# Reshaping a minibinder against a fungal terpene synthase

The target is a terpene synthase from Agaricomycetes, or possibly one domain of it. The site is a mostly helical surface of aromatic and aliphatic side chains, along with some loops and charged residues.

Target sequence: MDNVADDILEPLTEFQSRFYARQPQLHPVLDCYASYMLKLYDHYEPYVGDAMIMSSCTFIDGSCLEVRALSKRVSTKRDAKLWPYYVRSLSGISGFYSYACFPKRDHPDVIDYVQAIPEILVFTNFLNDVLSYYKEEMDGELHNYCQMMSRVSGEDPLKILQDVSDETVAVAKRAATILKDSPAALKAFKEYEQGYMLVSKNSRMFTFSSGFSVASILT

Starting binder, 64 residues: MTKKEKKEYMDKLFKKAQEYLEKIDDSDDDDDDDESARKLLMKVGILWKQLILFVKADDDDDDD

Computed backbone of the complex, before any changes:
Amino acid sequence: MDNVADDILEPLTEFQSRFYARQPQLHPVLDCYASYMLKLYDHYEPYVGDAMIMSSCTFIDGSCLEVRALSKRVSTKRDAKLWPYYVRSLSGISGFYSYACFPKRDHPDVIDYVQAIPEILVFTNFLNDVLSYYKEEMDGELHNYCQMMSRVSGEDPLKILQDVSDETVAVAKRAATILKDSPAALKAFKEYEQGYMLVSKNSRMFTFSSGFSVASILT
Amino acid sequence: MTKKEKKEYMDKLFKKAQEYLEKIDDSDDDDDDDESARKLLMKVGILWKQLILFVKADDDDDDD
Repeated sequence: MDNVADDILEPLTEFQSRFYARQPQLHPVLDCYASYMLKLYDHYEPYVGDAMIMSSCTFIDGSCLEVRALSKRVSTKRDAKLWPYYVRSLSGISGFYSYACFPKRDHPDVIDYVQAIPEILVFTNFLNDVLSYYKEEMDGELHNYCQMMSRVSGEDPLKILQDVSDETVAVAKRAATILKDSPAALKAFKEYEQGYMLVSKNSRMFTFSSGFSVASILT
Repeated sequence: MTKKEKKEYMDKLFKKAQEYLEKIDDSDDDDDDDESARKLLMKVGILWKQLILFVKADDDDDDD
């Protein structure tokens, strides 16, 4: 008996080759996804549009891995010390949204904000890990970032959650400091920070179902 | 679930996502590039939510 995750695997696996060849996707959701990725250049500098498309493709790669892991019920091996970092690096959503803060109309010079991107990326990933931890634990999920790090490090998952919470605050402060001389970019980041926090608090399903859920699956 | 039931479930989820996409497109039509970017970003987010739901294989058996 096929499960829903297995039914999407072939479309996900073929997404990138079909995207590069400008061929129809094997699923209508992926046709829409490809279409929206091509519209990014209307709103972002070419470099930024390229980076956002790469992040969107990374999300597809992570989804393929998750579908394979779910169908085989793979658990994190204790000796796979670097696995949580690798899985985290397959989060495309945080890379995408970190650049998404800066449409070219108000931010025509990528230099004004590009050095803050790593901090914004970490902020987005870790904020999702913190905000989604409770639901993922109630659902019995063993593959969230904190649990995977606990498995390979030997640290208590709640200690890791505390460390992630502390780092989330620290990177947000660093991002603001990096952007202090670019007022438009600083404002955009502050709006992103506030809007993300408000949406995450008010829409539990959206928070757990957005690209941060892919990161949790990959952890 | 049977193969037919899985297809119907996935079709329902995508249809609901399409309704949200239409609401976004039907909201403020304006020429402001930043507002157009926001609509695009919202639509991408909805598609990511849809893809995550398909990947996690939300279990209809929990509702039964």

Nothing here has been measured: every structure and every effect on binding is a model's prediction. Each mutant is made from, and compared with, the incumbent, the best design so far. Substitutions always refer to the binder.

## L41V, K43A, L53R

What do L41V, K43A and L53R do together?

Prediction: The mutant scores far below the starting design and has no reliable placement. Binder Leu41 originally rests against target Phe96 and Ala100, and binder Lys43 against target Tyr36. Shortening both may remove useful packing, though L53R could also contribute.

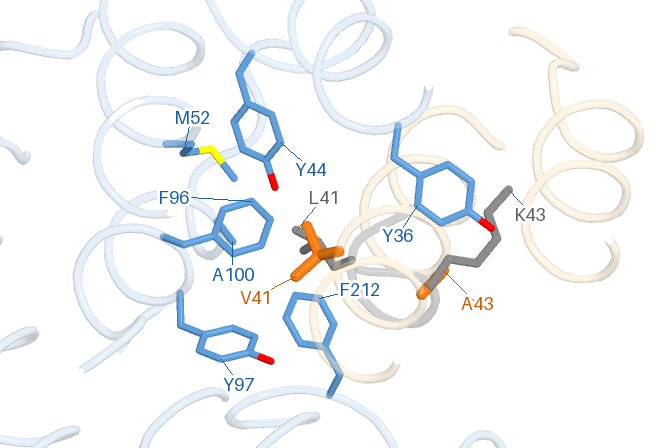
L41V and K43A near target Tyr36, Phe96 and Ala100, with old side chains gray, new ones orange and target residues blue. Each close-up shows one of several predicted models, with close polar atoms joined by dashes; some don't hold up in repeat predictions, and the text doesn't count them.

## S36N, G45V, F54T

How do S36N, G45V and F54T fare?

Prediction: They score far below the incumbent, leaving the pose uncertain. Small, polar threonine may be a poor replacement for binder Phe54 against target Ile8, His27 and Val29, or valine may crowd target Tyr97.

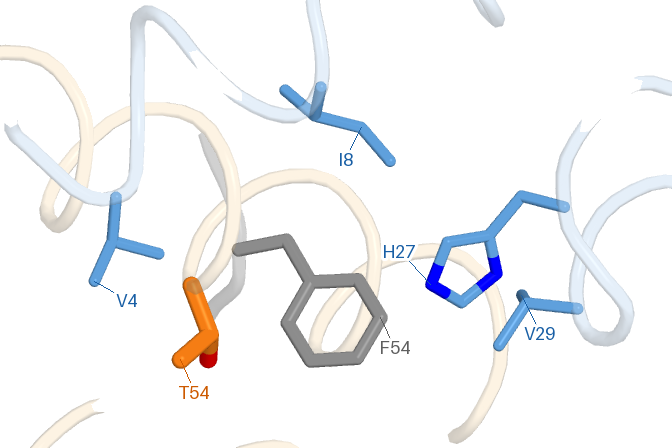
F54T, laid onto the earlier pose, near target Ile8, His27 and Val29.

## A37M, F54M

What follows from A37M and F54M?

Prediction: The pair scores above the incumbent and is carried forward. In a shifted pose, binder Met37 keeps alanine's contact with target His43 and adds Pro103, while binder Met54 holds target Ile8 and His27 but loses Val29. The longer reach of Met37 may help, though neither substitution is tested alone.

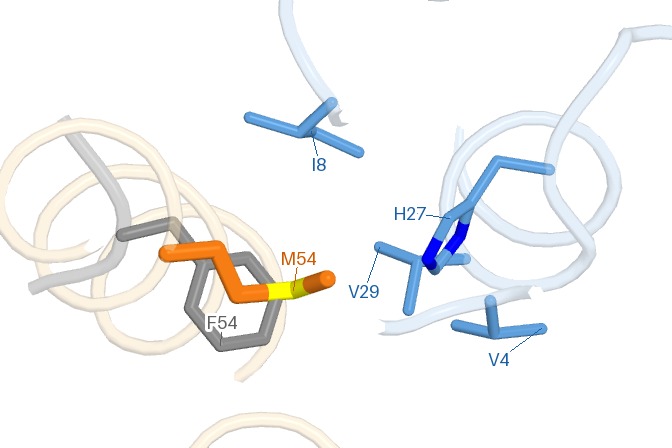
F54M beside target Ile8, His27 and Val29.

## D62A

Does D62A matter?

Prediction: It scores about level with the incumbent and is not kept. The pose shifts, but neither side chain holds a lasting contact with the target.

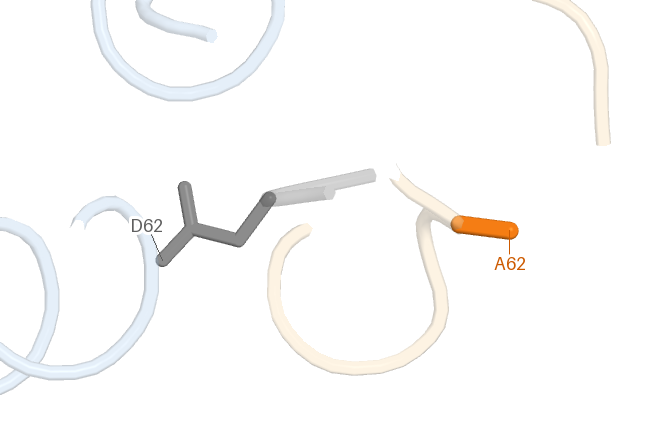
D62A, with the old binder laid onto the new pose and no target residue close enough to draw.

## L51A

What is the effect of L51A?

Prediction: This mutant falls far below the incumbent and cannot be placed with confidence. Binder Leu51 sits among target Val29, Leu30, Tyr33 and Phe59, a hydrophobic pocket that alanine's methyl group is probably too small to fill.

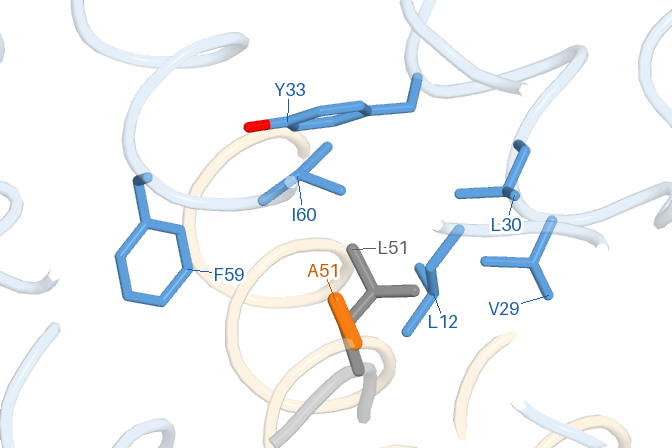
L51A among target Val29, Leu30, Tyr33 and Phe59.

## L41W, K49H, I52L

Where do L41W, K49H and I52L leave the design?

Prediction: It scores below the incumbent, in a different pose. Binder Trp41 trades target Phe96 and Ala100 for Tyr36, Lys39, Leu40, His43 and Tyr44. Binder His49 hydrogen-bonds to target Tyr97, and binder Leu52 adds target Leu12. The bulky indole may force a rearrangement that these contacts cannot repay.

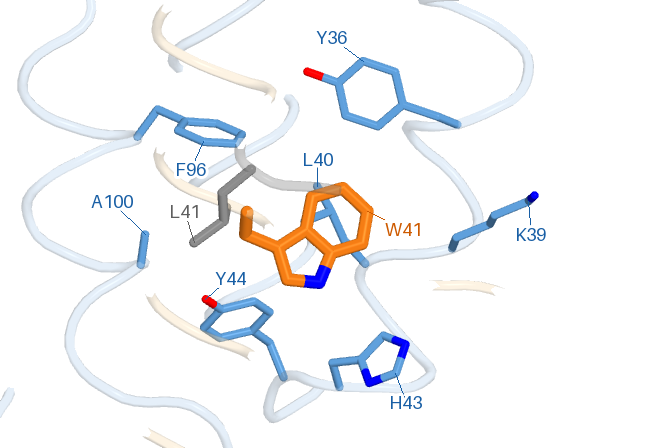
L41W with target Tyr36, His43, Tyr44 and Phe96.

## D58P, D59A

What happens with D58P and D59A?

Prediction: The mutant roughly ties with the incumbent, which stays. Binder position 58 loses both its packing against target Ile8 and a like-charge approach to Asp7, effects that may cancel. Binder Ala59 only grazes target Asn3.

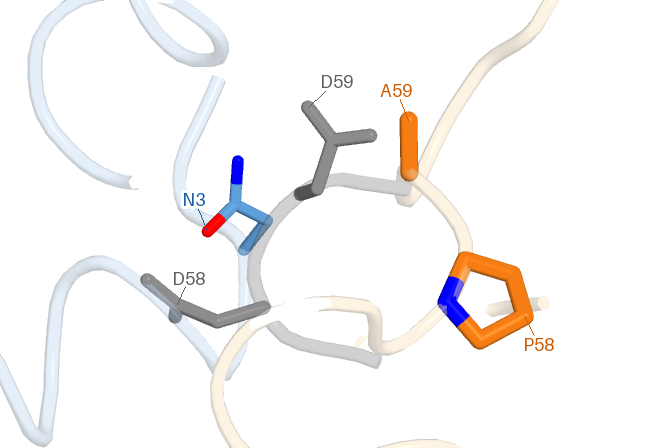
D58P and D59A near target Asn3, with the old binder laid onto the new pose.

## F14W

How does F14W, in the first helix, compare?

Prediction: It scores above the incumbent and replaces it. Like phenylalanine, binder Trp14 lies against target Pro28 and Val29, and its broader ring may cover them better. Elsewhere, binder Met37 gains target Tyr44 while binder Leu21 loses its packing against target Tyr36.

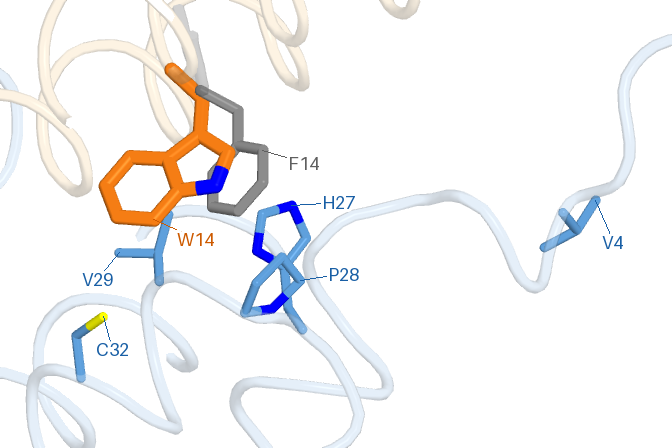
F14W beside target Pro28, Val29 and Cys32.

## I46R, K49E

What comes of I46R and K49E?

Prediction: Together they score below the incumbent. Neither binder position engages the target steadily beforehand, and afterwards Glu49 merely brushes target Met205. The contacts do not explain the drop.

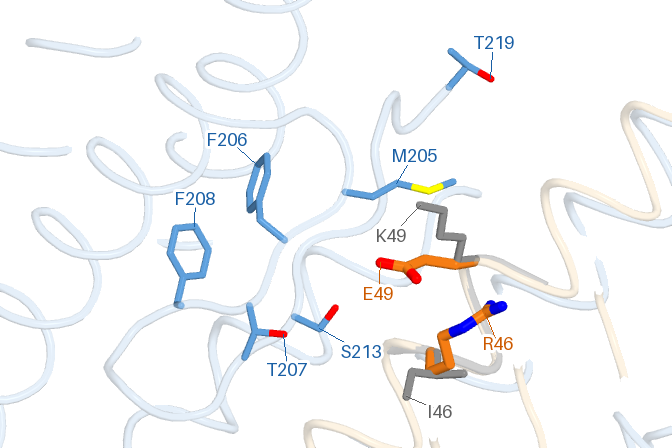
K49E and I46R near target Met205, Phe206 and Phe208.

## W14M, L41V, K49Y

How does the design respond to W14M, L41V and K49Y?

Prediction: It lands below the incumbent, with a shifted pose. Binder Met14 loses target Pro28 and scarcely reaches Val29, while binder Val41 keeps target Phe96 and swaps Ala100 for Tyr97. Binder Tyr49 gains target Val214, Ala215 and Leu218, perhaps too little to offset the smaller side chains.

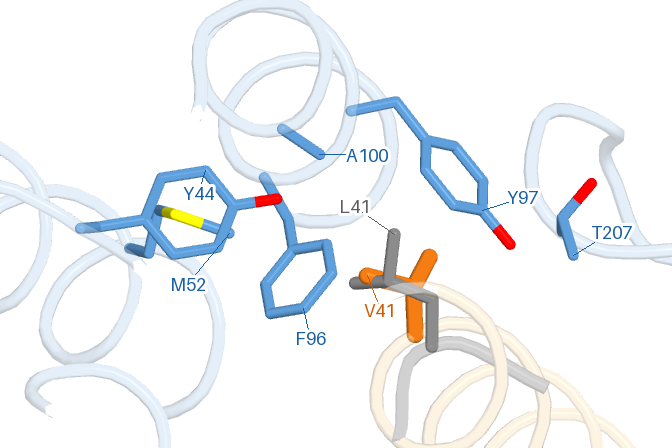
L41V near target Phe96, Tyr97 and Ala100.

## K43H

What does K43H do alone?

Prediction: It scores far below the incumbent, and no trustworthy pose emerges. Binder Lys43 lies against target Tyr36, close to the like charge of target Lys39. Its long, flexible chain may supply packing that neither histidine nor the earlier alanine reproduces.

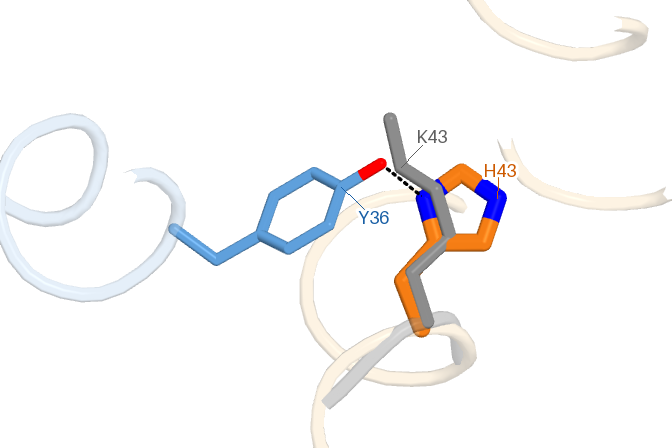
K43H beside target Tyr36.

## L21V, L47M

Do L21V and L47M make a difference?

Prediction: They score about even with the incumbent and are dropped. Binder Met47 keeps target Cys32, Tyr33 and Tyr36 and adds Val29, suggesting that either hydrophobic chain fits. Binder position 21 skims target Tyr36 before and after.

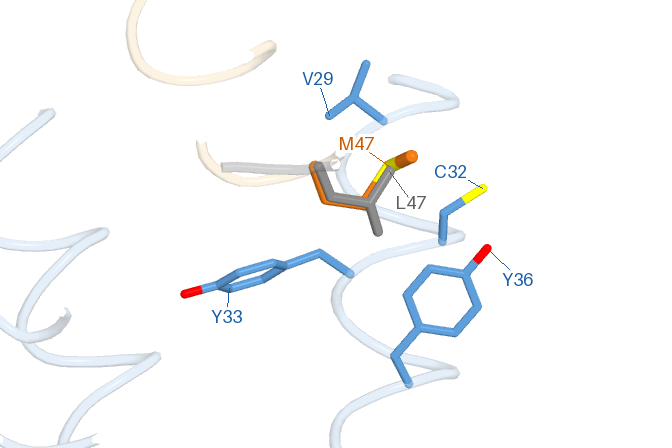
L47M among target Val29, Cys32, Tyr33 and Tyr36.

## K4E, L51T

Where do K4E and L51T rank?

Prediction: The pair scores far below the incumbent. Binder position 4 stays off the interface, while Thr51, in a shifted pose, retains target Phe59 but loses Val29, Leu30 and Tyr33. As with alanine, a short side chain probably underfills the pocket.

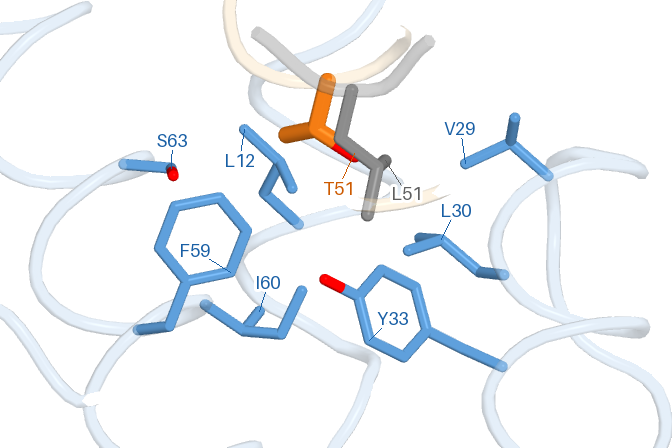
L51T among target Val29, Leu30, Tyr33 and Phe59.

## L40V, D59E

What results from L40V and D59E?

Prediction: The mutant comes in far below the incumbent. As the pose shifts, binder Val40 keeps target Lys39 but loses target Tyr36 and Leu40, and binder Val44 also leaves Tyr36. Binder Glu59 meets target Leu70 and exchanges one acidic target neighbour, Glu66, for another, Glu141.

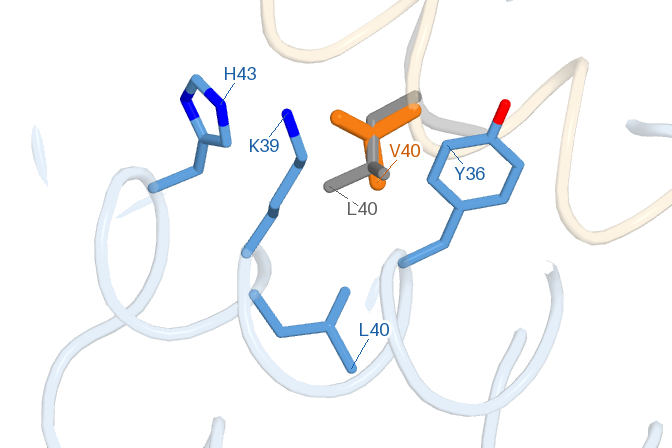
L40V beside target Tyr36, Lys39, Leu40 and His43.

## K4Y, D59E

And if D59E is paired with K4Y?

Prediction: This mutant is on a par with the incumbent and is not adopted. Binder Tyr4 makes no stable contact, and Glu59 touches target Glu66 despite their like charges. Since D59E is tolerated here, L40V is the likelier cause of the preceding loss.

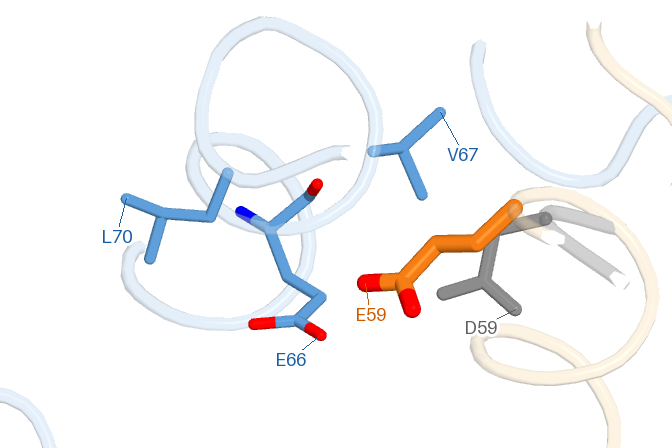
D59E near target Glu66, Val67 and Leu70.

## V44I, L51M, I52V

How do V44I, L51M and I52V perform?

Prediction: They score above the incumbent, and all three are kept. Binder Ile44 retains target Tyr36 and Phe96. Binder Met51 keeps target Leu30, Tyr33 and Phe59 and trades Val29 for Leu12 and Ile60, while binder Val52 only grazes Phe59.

The pose shifts, bringing binder Lys6 and Met10 against target Ile8 and giving Met10 a backbone hydrogen bond with target His27. Binder Lys43 also moves away from target Lys39. Methionine's flexible reach may suit the pocket, but the gain cannot be assigned to one substitution.

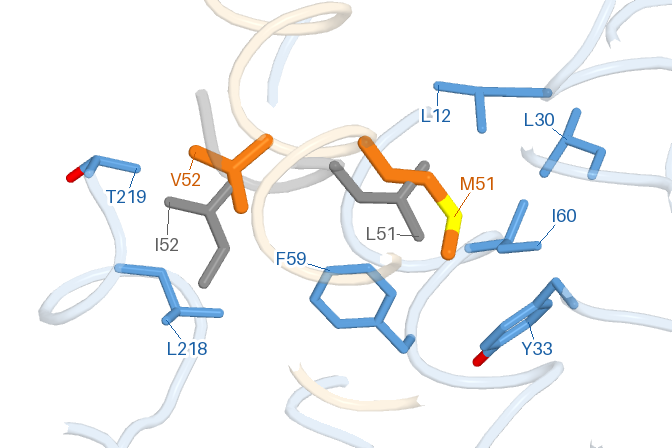
L51M and I52V among target Leu12, Tyr33, Phe59 and Ile60.

## M10R, D34M, M42R

What do M10R, D34M and M42R bring?

Prediction: The design scores far below the incumbent and lacks a dependable pose. D34M removes the acid that forms a salt bridge with target Arg105, and M10R puts a charge where methionine meets target Ile8 and His27. Either could be costly, whereas binder Met42 has no regular contact to lose.

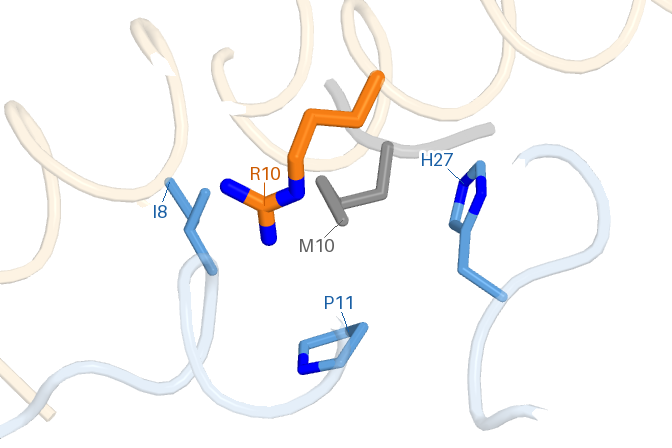
M10R, laid onto the earlier pose, near target Ile8, Pro11 and His27.

## R38E, M42L

How do R38E and M42L turn out?

Prediction: They score below the incumbent. Binder Glu38 loses arginine's contact with target Met205, and binder position 42 remains unengaged. The pose shifts, giving binder Glu35 a salt bridge with target Lys39 but pulling binder Lys6 and Met10 off the target's Ile8 and His27 patch, which may cost more.

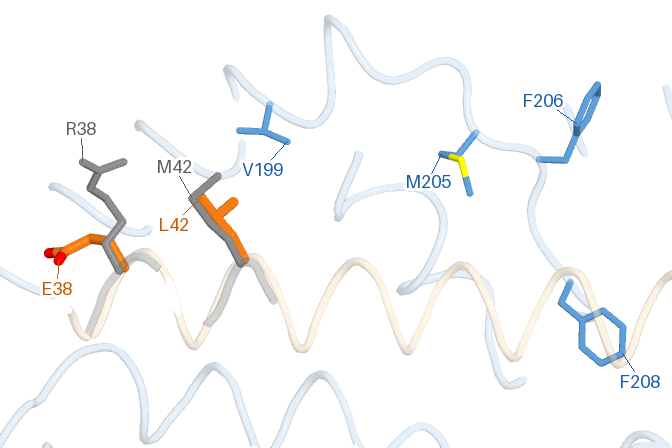
R38E and M42L near target Met205, Phe206 and Phe208.

## The resulting design

The best design carries F14W, A37M, V44I, L51M, I52V and F54M. It scores far above the start, and its interface is predicted with confidence.

Final sequence: MTKKEKKEYMDKLWKKAQEYLEKIDDSDDDDDDDESMRKLLMKIGILWKQMVLMVKADDDDDDD

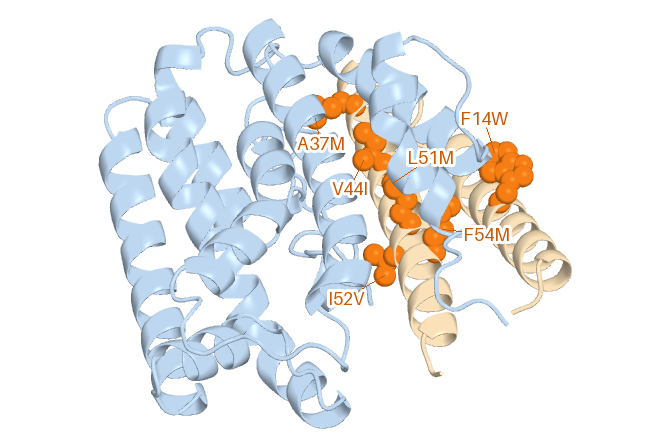
The whole final complex, with the target pale blue, the binder pale orange and side chains that differ from the start as orange spheres.

## What does this target want from a binder?

The predictions favor a hydrophobic helix face laid across target Tyr33, Tyr36, Phe59 and Phe96. On the binder, that means leucine at 40 and 41, isoleucine or valine at 44, and leucine or methionine at 47 and 51. Binder Trp48, never varied, sits among the aromatics and hydrogen-bonds to target Tyr33.

Around this core they favor binder Trp14 over target Pro28 and Val29, and binder Lys43 along target Tyr36. Binder Met10, Met37, Met54, Arg38 and the salt bridge from Asp34 to target Arg105 have support only from combined substitutions.

The predictions argue against short side chains at binder position 51 and histidine at 43, and less directly against shrinking 40 or resizing 41. The substitutions tried in the binder's acidic tail offer no predicted gain.